The target is a DUF952 domain-containing protein from Alphaproteobacteria.

Target sequence: MITKLIYKIFTHEEWKNFQRKNFFFNSLDAESGFVHLSTKKQVEGTIKKYFFDQSILVLVSFKLADLKKNLKWEISRDGNLFPHFYGTLDIKKVYNFKIIRQSL

Starting minibinder sequence: MSEEEKKEALKKLLSYLKKNYPLSDINYTEVMFLSETIGGYEAEEFNPDEEKGELTLVFLNEDEGKYIRVILDEEFDIKKFEESPSEEEEEQ

Here is the predicted structure of the unmutated complex.
Amino acid sequence: MITKLIYKIFTHEEWKNFQRKNFFFNSLDAESGFVHLSTKKQVEGTIKKYFFDQSILVLVSFKLADLKKNLKWEISRDGNLFPHFYGTLDIKKVYNFKIIRQSL
Amino acid sequence: MSEEEKKEALKKLLSYLKKNYPLSDINYTEVMFLSETIGGYEAEEFNPDEEKGELTLVFLNEDEGKYIRVILDEEFDIKKFEESPSEEEEEQ
């Protein structure tokens, strides 16, 4: 069976902090209290729309089964359902990652 | 460390991981251990491909523009080992 994955697009600074602290959550968005994730199909569009000005991004996946209990599919600004994770990401649960270098 | 020594060091570490961990437990932490041991290289990619039964690891020495790419099979044996060419090899 093929493992179902869900993705987080990290800025370089966020990735470094995640590696250092072993856990990631967005404490600055305390009112929302969730981490923005993307499906595989949503990754490219999200990068183009929101991350085009970043020279380095890190694309990281997690097993959907590992996050499912705290995952809510909610309508975003563009009217599509996006996965929001109400919890803390754990570096030990990283399934794959790839550094993406962009020409600005 | 010579290019051959880097290759042998990486092979030994991969064998160590295979012997001591279930393959399903080899993840980010183990990849970072590999990069710290090679010296000068940082992990760029850790990418399992279940359809091919392969695992791709990429390490980059950004200061020197050199890379090591390893493709492992489902038994964690090296299927392919690629590295940036040396200046000597490029001249020939």

All structures and outcomes described here are computational predictions, and none has been tested by experiment.

Due to E45F, the predicted interaction is undermined. In the starting design, Glu45 sits on the binder's first strand and lies against the target's Lys98. With phenylalanine there, the complex cannot be modelled with confidence, so no new contacts can be described. Losing a negative charge beside the lysine is a plausible cause. The starting design remains the running best.

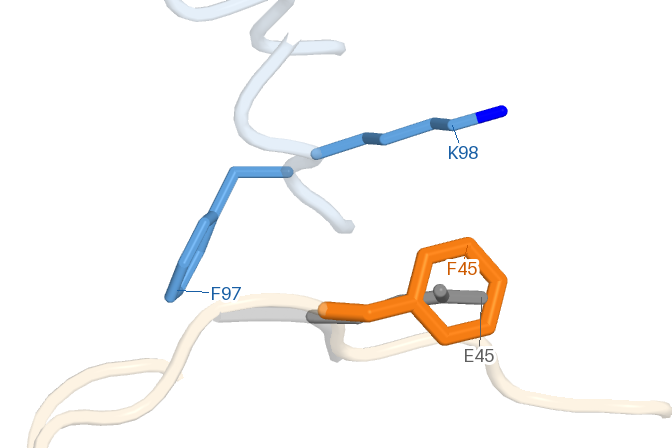
The E45F change near the target's Phe97 and Lys98, with the old side chain in gray, the new one in orange and target residues in blue. Dashes in these pictures mark polar contacts in a single prediction; a bond that most other predictions lack is treated as absent in the text.

As long as P48F is included, the binder is expected to outbind the running best. Pro48, further along the first strand, rests against the target's Tyr95 and Asn96. Phe48 gives up those contacts and forms a backbone hydrogen bond to Asn96. The binder's Asn47 also settles against Asn96, while its Glu50 loses a hydrogen bond to Tyr95. Proline has no backbone amide hydrogen to donate, so replacing it may let the strand pair more fully with the target. The change is carried forward.

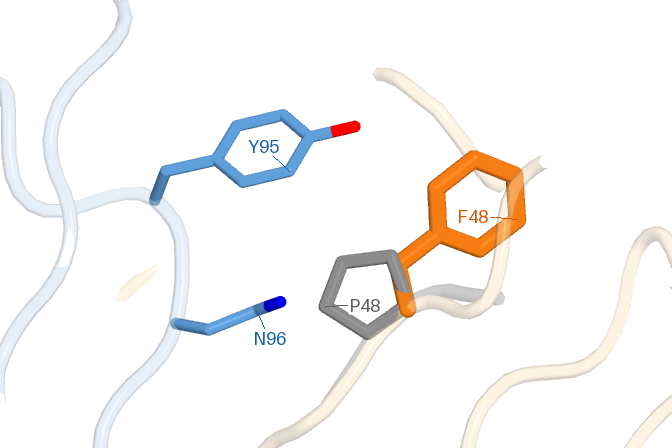
The P48F change beside the target's Tyr95 and Asn96.

The predicted effect of E45Y on binding, judged against the running best, is a large reduction. The binder's Glu45 again gives way to an aromatic residue next to the target's Lys98, and again no reliable arrangement of the complex emerges. Tyrosine's hydroxyl appears to be no substitute for the carboxylate, and Glu45 is kept.

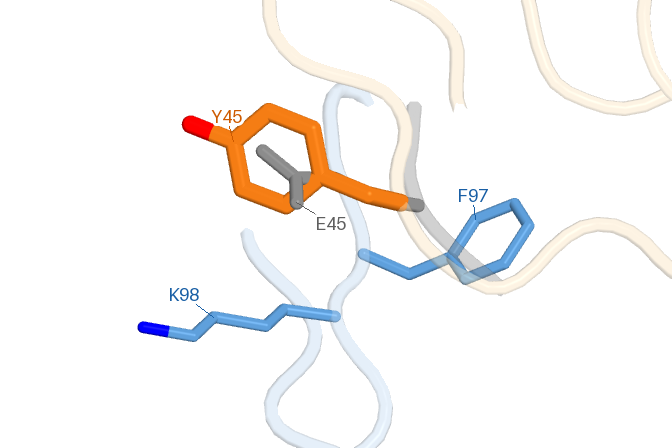
The E45Y change near the target's Phe97 and Lys98.

If F48W is introduced into the binder, predicted binding stays about the same. Trp48 preserves the backbone hydrogen bond to the target's Asn96 and adds contact with Tyr95, while the binder's Glu50 parts from the target's Ile2. The larger ring brings no net benefit, and Phe48 stays.

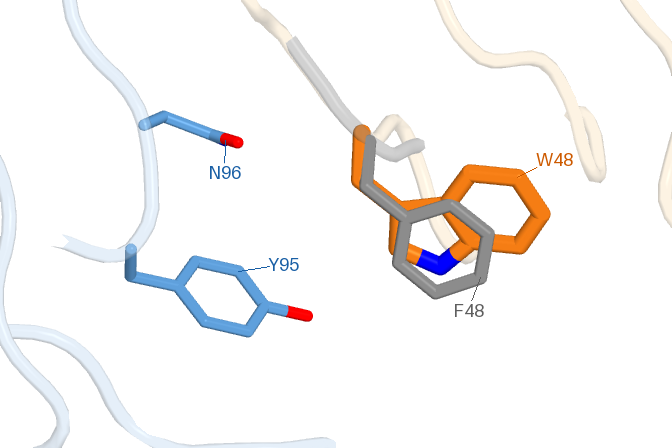
The F48W change beside the target's Tyr95 and Asn96.

Binding to the target under E45D is predicted to be impaired. Aspartate retains the charge of the binder's Glu45 but is shorter by a methylene group, and the binder's placement on the target becomes uncertain. Charge alone therefore seems insufficient, and the position may also need the reach of glutamate to lie along the target's Lys98. The change is discarded.

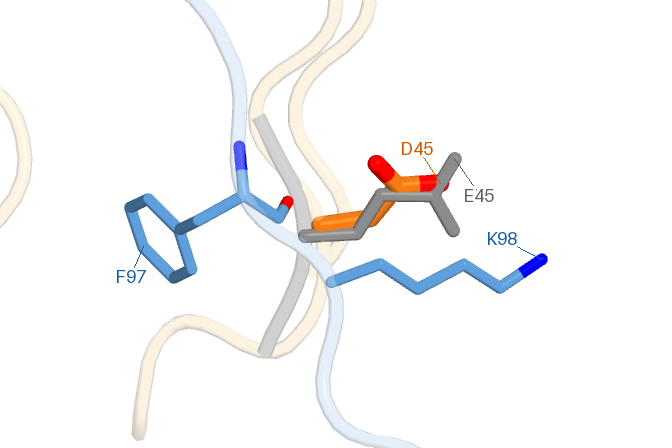
The E45D change near the target's Phe97 and Lys98.

The expectation is that N47D, F48M and E62Y together weaken binding. On the binder's first strand, Asp47 still hydrogen-bonds to the target's Asn96 but no longer fits closely against it, while Met48 keeps the backbone bond to Asn96 and touches Tyr95. In a binder loop, Glu62 forms a salt bridge with the target's Arg101, which Tyr62 replaces with a hydrogen bond and side-chain contact. The binder's Glu50 regains its bond to Tyr95. The lost charge pair could be costly, but this design cannot separate the three changes, and none is retained.

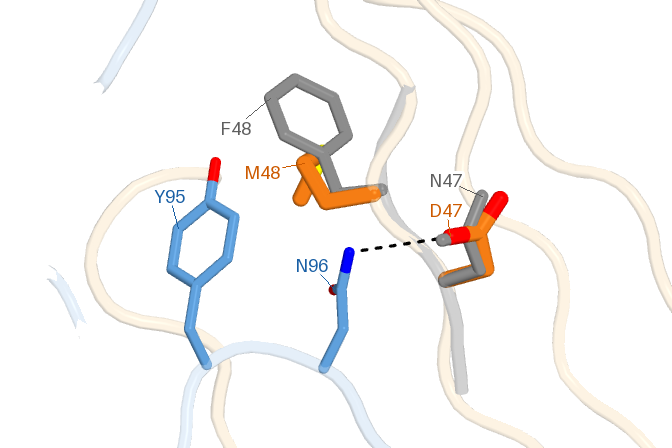
The F48M and N47D changes beside the target's Tyr95 and Asn96.

Due to E82K, the modelled interaction is reinforced. Position 82 lies on the binder's fourth strand, where neither glutamate nor lysine has lasting contact with the target. The only difference at the interface is that the binder's Phe46 now also touches the target's Asn96. The charge reversal may act indirectly, since the contacts offer no clear explanation. Lys82 joins the running best.

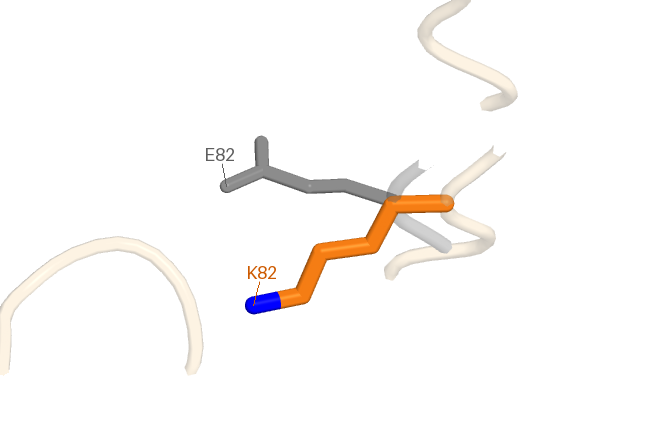
The E82K change, with no target residue close enough to be drawn.

As long as T29L, F46K and S84A are included, the binder is predicted to outbind the running best by a wide margin. Thr29, on the binder's second helix, makes no stable contact, whereas Leu29 reaches the target's Lys92. On the first strand, Phe46 lies against the target's Tyr95, Asn96 and Phe97, and its backbone pairs with that of Phe97. Lys46 loses the Asn96 contact, retains the rest and adds a hydrogen bond to the backbone of Tyr95. Lysine plausibly suits this site because its hydrocarbon stem can lie along aromatic rings while its amine reaches a backbone carbonyl. Position 84, on the fourth strand, stays clear of the target. No change can be credited individually, and all three are carried forward.

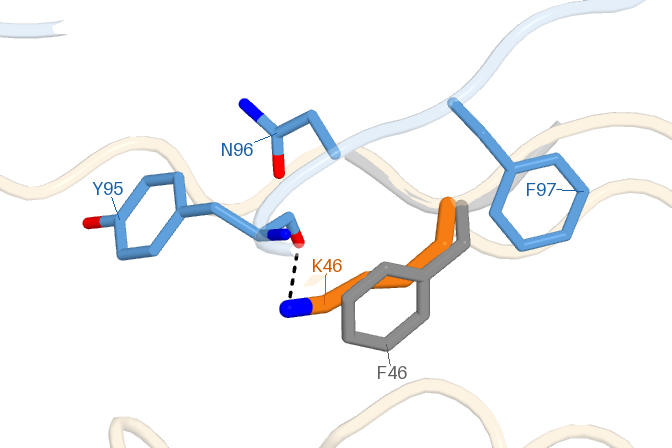
The F46K change beside the target's Tyr95, Asn96 and Phe97.

The predicted effect of E45Y on binding, judged against this new running best, is a reduction. This time the complex can be modelled: Tyr45 lies against the target's Lys98, as glutamate does, and the binder's Glu50 gains contact with the target's Thr3. Merely touching Lys98 thus seems inadequate, which is consistent with a need for both charge and reach. Glu45 remains.

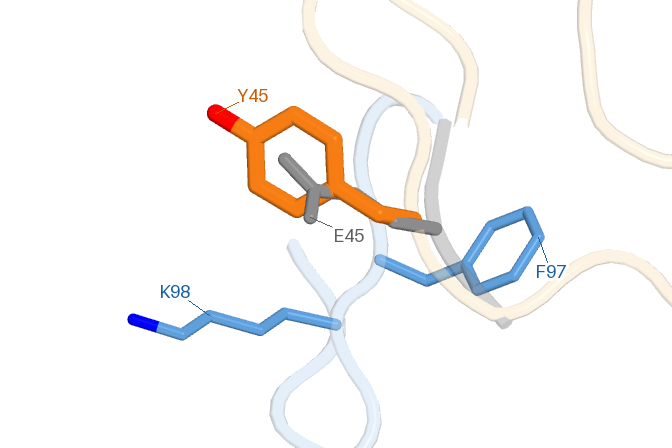
The E45Y change in the updated binder, near the target's Phe97 and Lys98.

If L29M is introduced into the binder, binding is expected to stay about the same. Leu29 touches the target's Lys92 from the second helix, whereas the more flexible methionine finds no consistent partner. That contact therefore appears to contribute little by itself. The running best keeps Leu29.

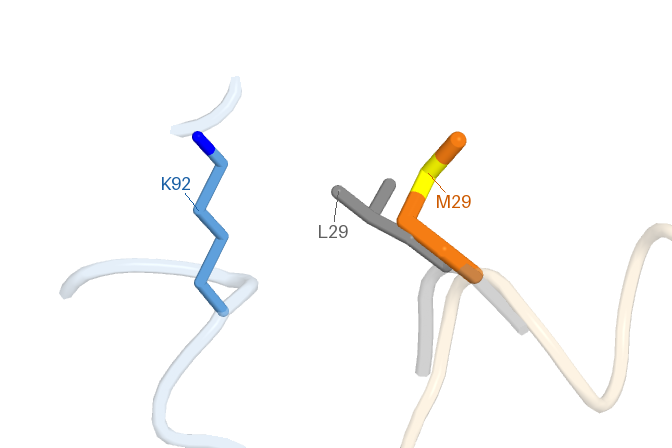
The L29M change near the target's Lys92.

Binding to the target under F48D is predicted to be severely impaired. The binder's Phe48 makes a backbone hydrogen bond to the target's Asn96, but the aspartate variant yields no trustworthy model of the complex. Aspartate also has a backbone amide hydrogen, so the earlier gain is unlikely to reflect the removal of proline alone. A small, charged side chain with a low propensity for strands may suit this site poorly, and Phe48 is retained.

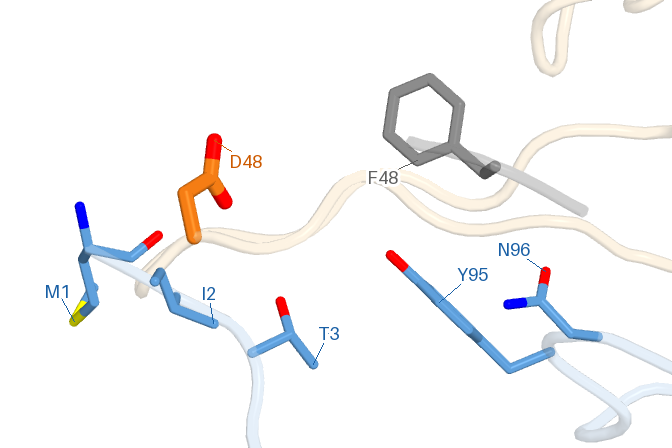
The F48D variant laid onto the earlier design's pose, with the target's Met1, Ile2, Thr3, Tyr95 and Asn96.

The expectation is that Y28M strengthens binding. Tyr28, on the binder's second helix, sits against the target's Trp15, Ile91 and Phe97 and hydrogen-bonds to Gln19. Met28 gives up that bond, keeps the nonpolar contacts and extends them to Val94. Its binder neighbours also engage the target, with Asn27 meeting Lys92, Leu29 meeting Ile91 and Met32 meeting Gln19. Elsewhere, the binder's Lys46 no longer rests against Tyr95, nor its Glu50 against Ile2. A flexible, nonpolar side chain probably fits this hydrophobic patch better than a rigid ring does, allowing the helix to settle more closely. Met28 is carried forward.

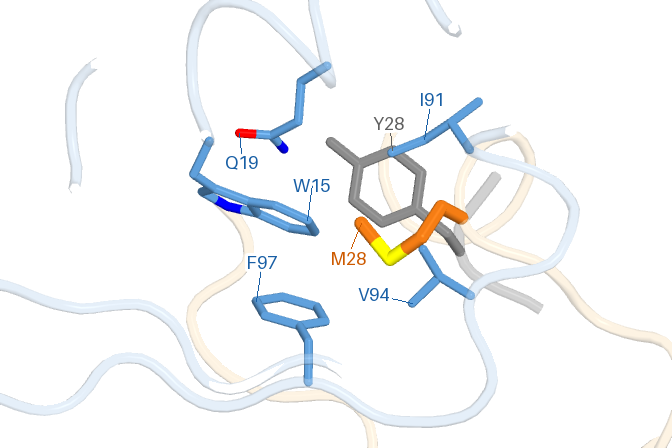
The Y28M change among the target's Trp15, Gln19, Ile91, Val94 and Phe97.

Due to E3A, the predicted interaction is neither reinforced nor undermined. Position 3 lies in the binder's first helix and does not engage the target as either glutamate or alanine, so its charge appears dispensable for binding. The running best is unchanged.

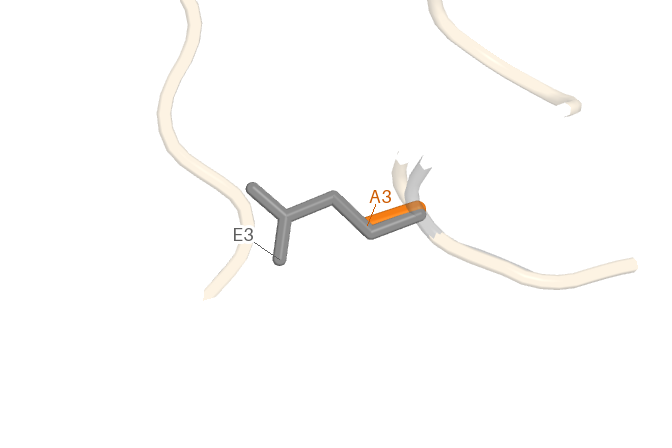
The E3A change, with no target residue close enough to be drawn.

As long as L10I, P22S and E89L are included, the binder is expected to track the running best closely. These positions lie in the binder's first helix, a loop and the third helix, respectively, and none has sustained contact with the target before or after. The binder's Leu29 loses touch with the target's Ile91 at no apparent net cost. The changes are not adopted.

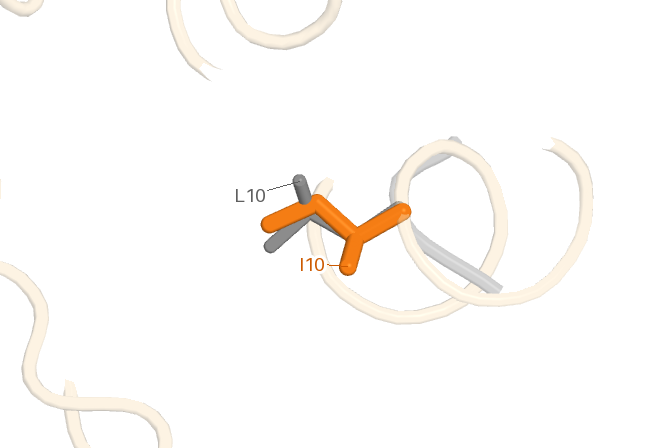
The L10I change, with no target residue close enough to be drawn.

The predicted effect of A43P, K46M and F76I on binding, judged against the running best, is a reduction. On the first strand, Pro43 touches the target's Phe97 just as alanine does. Met46 keeps the contact and backbone pairing with Phe97 and reaches Val94, but it lacks lysine's hydrogen bond to the Tyr95 backbone. Position 76, in a binder loop, remains off the interface. The binder's Met28 also loses contact with Val94, and its Asn47 loosens against Asn96. The missing amine or a proline-induced strand distortion could each contribute, but neither is isolated. All three changes are dropped.

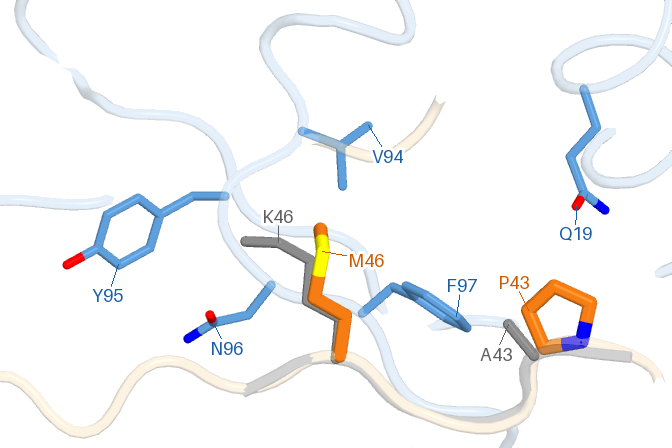
The K46M and A43P changes near the target's Gln19, Val94, Tyr95, Asn96 and Phe97.

If R69K is introduced into the binder, predicted binding stays about the same. The change preserves a positive charge on the binder's third strand, at a position where neither residue forms a persistent contact with the target. Arg69 is left in place.

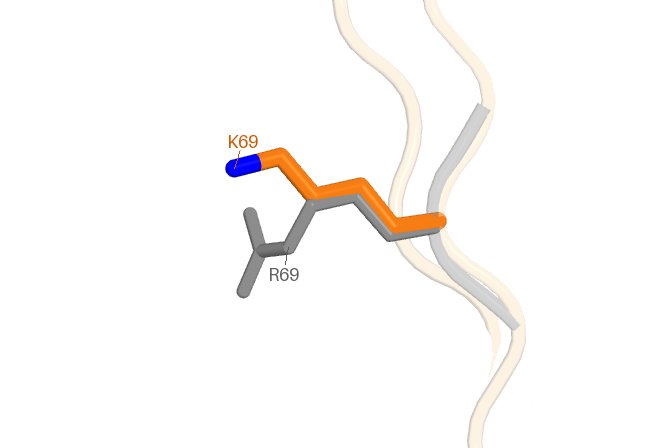
The R69K change, with no target residue close enough to be drawn.

Binding to the target under S15N is predicted to be preserved. Serine and asparagine are both small and polar, and neither engages the target from this site on the binder's first helix. The binder's Asn47 sits less snugly against the target's Asn96, with no evident penalty. The change is not taken up.

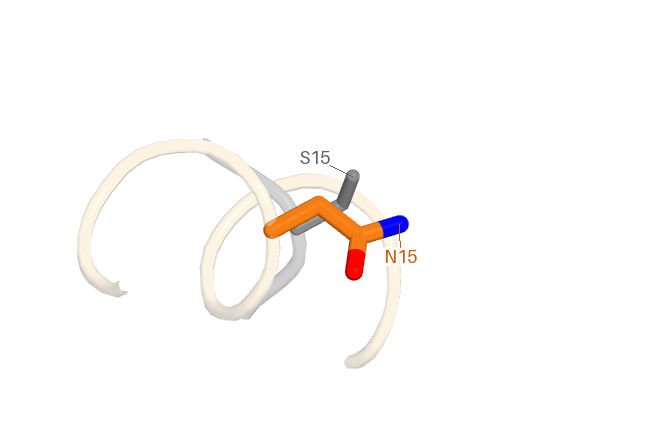
The S15N change, with no target residue close enough to be drawn.

The expectation is that A43L, E45Q and E51Y together weaken binding. On the first strand, Leu43 maintains contact with the target's Phe97, and Gln45 with Lys98. In the following loop, Glu51 only grazes the target's Ile2 and Tyr51 has no regular partner, although the binder's Glu50 regains contact with Ile2. Glutamine has the length of glutamate without its charge, so the result fits the earlier pattern at position 45, but the other changes may share responsibility. None is kept.

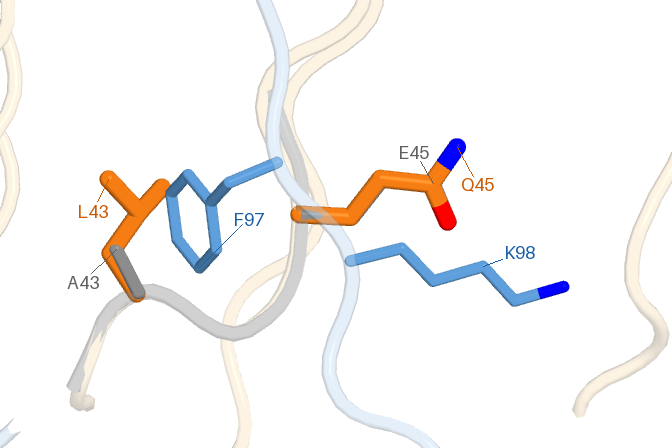
The E45Q and A43L changes beside the target's Phe97 and Lys98.

Due to K46R, the predicted interaction is undermined. Like lysine, Arg46 hydrogen-bonds to the backbone of the target's Tyr95, lies against Phe97 and pairs with its backbone. It also adds contact with Tyr95 and a hydrogen bond to Asn96, so the contacts do not explain the decline. The bulkier guanidinium group may be harder to accommodate, and Lys46 is retained.

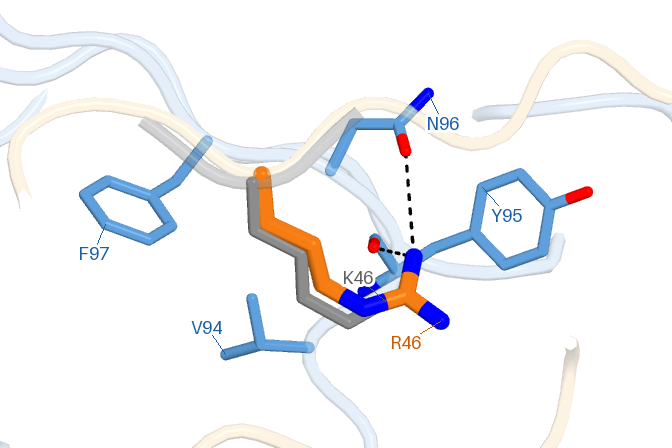
The K46R change beside the target's Val94, Tyr95, Asn96 and Phe97.

The best design overall is the one obtained with Y28M, which also carries T29L, F46K, P48F, E82K and S84A. Its interface is modelled with confidence, and its predicted binding is far better than that of the starting design.

Final minibinder sequence: MSEEEKKEALKKLLSYLKKNYPLSDINMLEVMFLSETIGGYEAEEKNFDEEKGELTLVFLNEDEGKYIRVILDEEFDIKKFKEAPSEEEEEQ

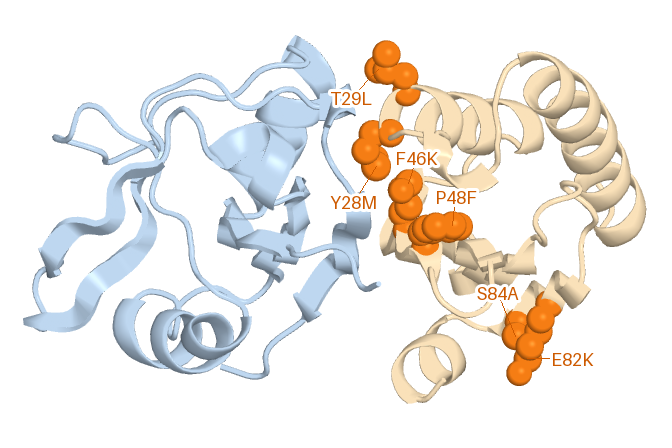
The whole final complex, with the target in pale blue, the binder in pale orange and side chains that differ from the start as orange spheres.

For this target, the predictions favor a binder strand running along the target segment from Tyr95 to Arg101. Binder positions 44, 46 and 48 supply backbone hydrogen bonds to the target's Ile99, Phe97 and Asn96, respectively. Glutamate is preferred at position 45, beside Lys98, lysine over arginine at position 46, and phenylalanine or tryptophan at position 48. The binder's Ala43 against Phe97, Glu44 paired with Arg101, Asn47 bonded to Asn96 and Glu50 bonded to Thr3 complete this region, although none is varied alone.

The predictions also favor a flexible, nonpolar methionine at binder position 28, set against the target's Trp15, Ile91, Val94 and Phe97. The binder's Asn27, Leu29 and Met32 border this patch, and position 29 accepts methionine about as well as leucine. Away from the interface, the changes tried alone are largely neutral, apart from an unexplained preference for lysine at position 82. The predictions disfavor aromatic or shortened side chains at position 45 and proline or aspartate at position 48, and they caution against assuming that additional contacts mean tighter binding.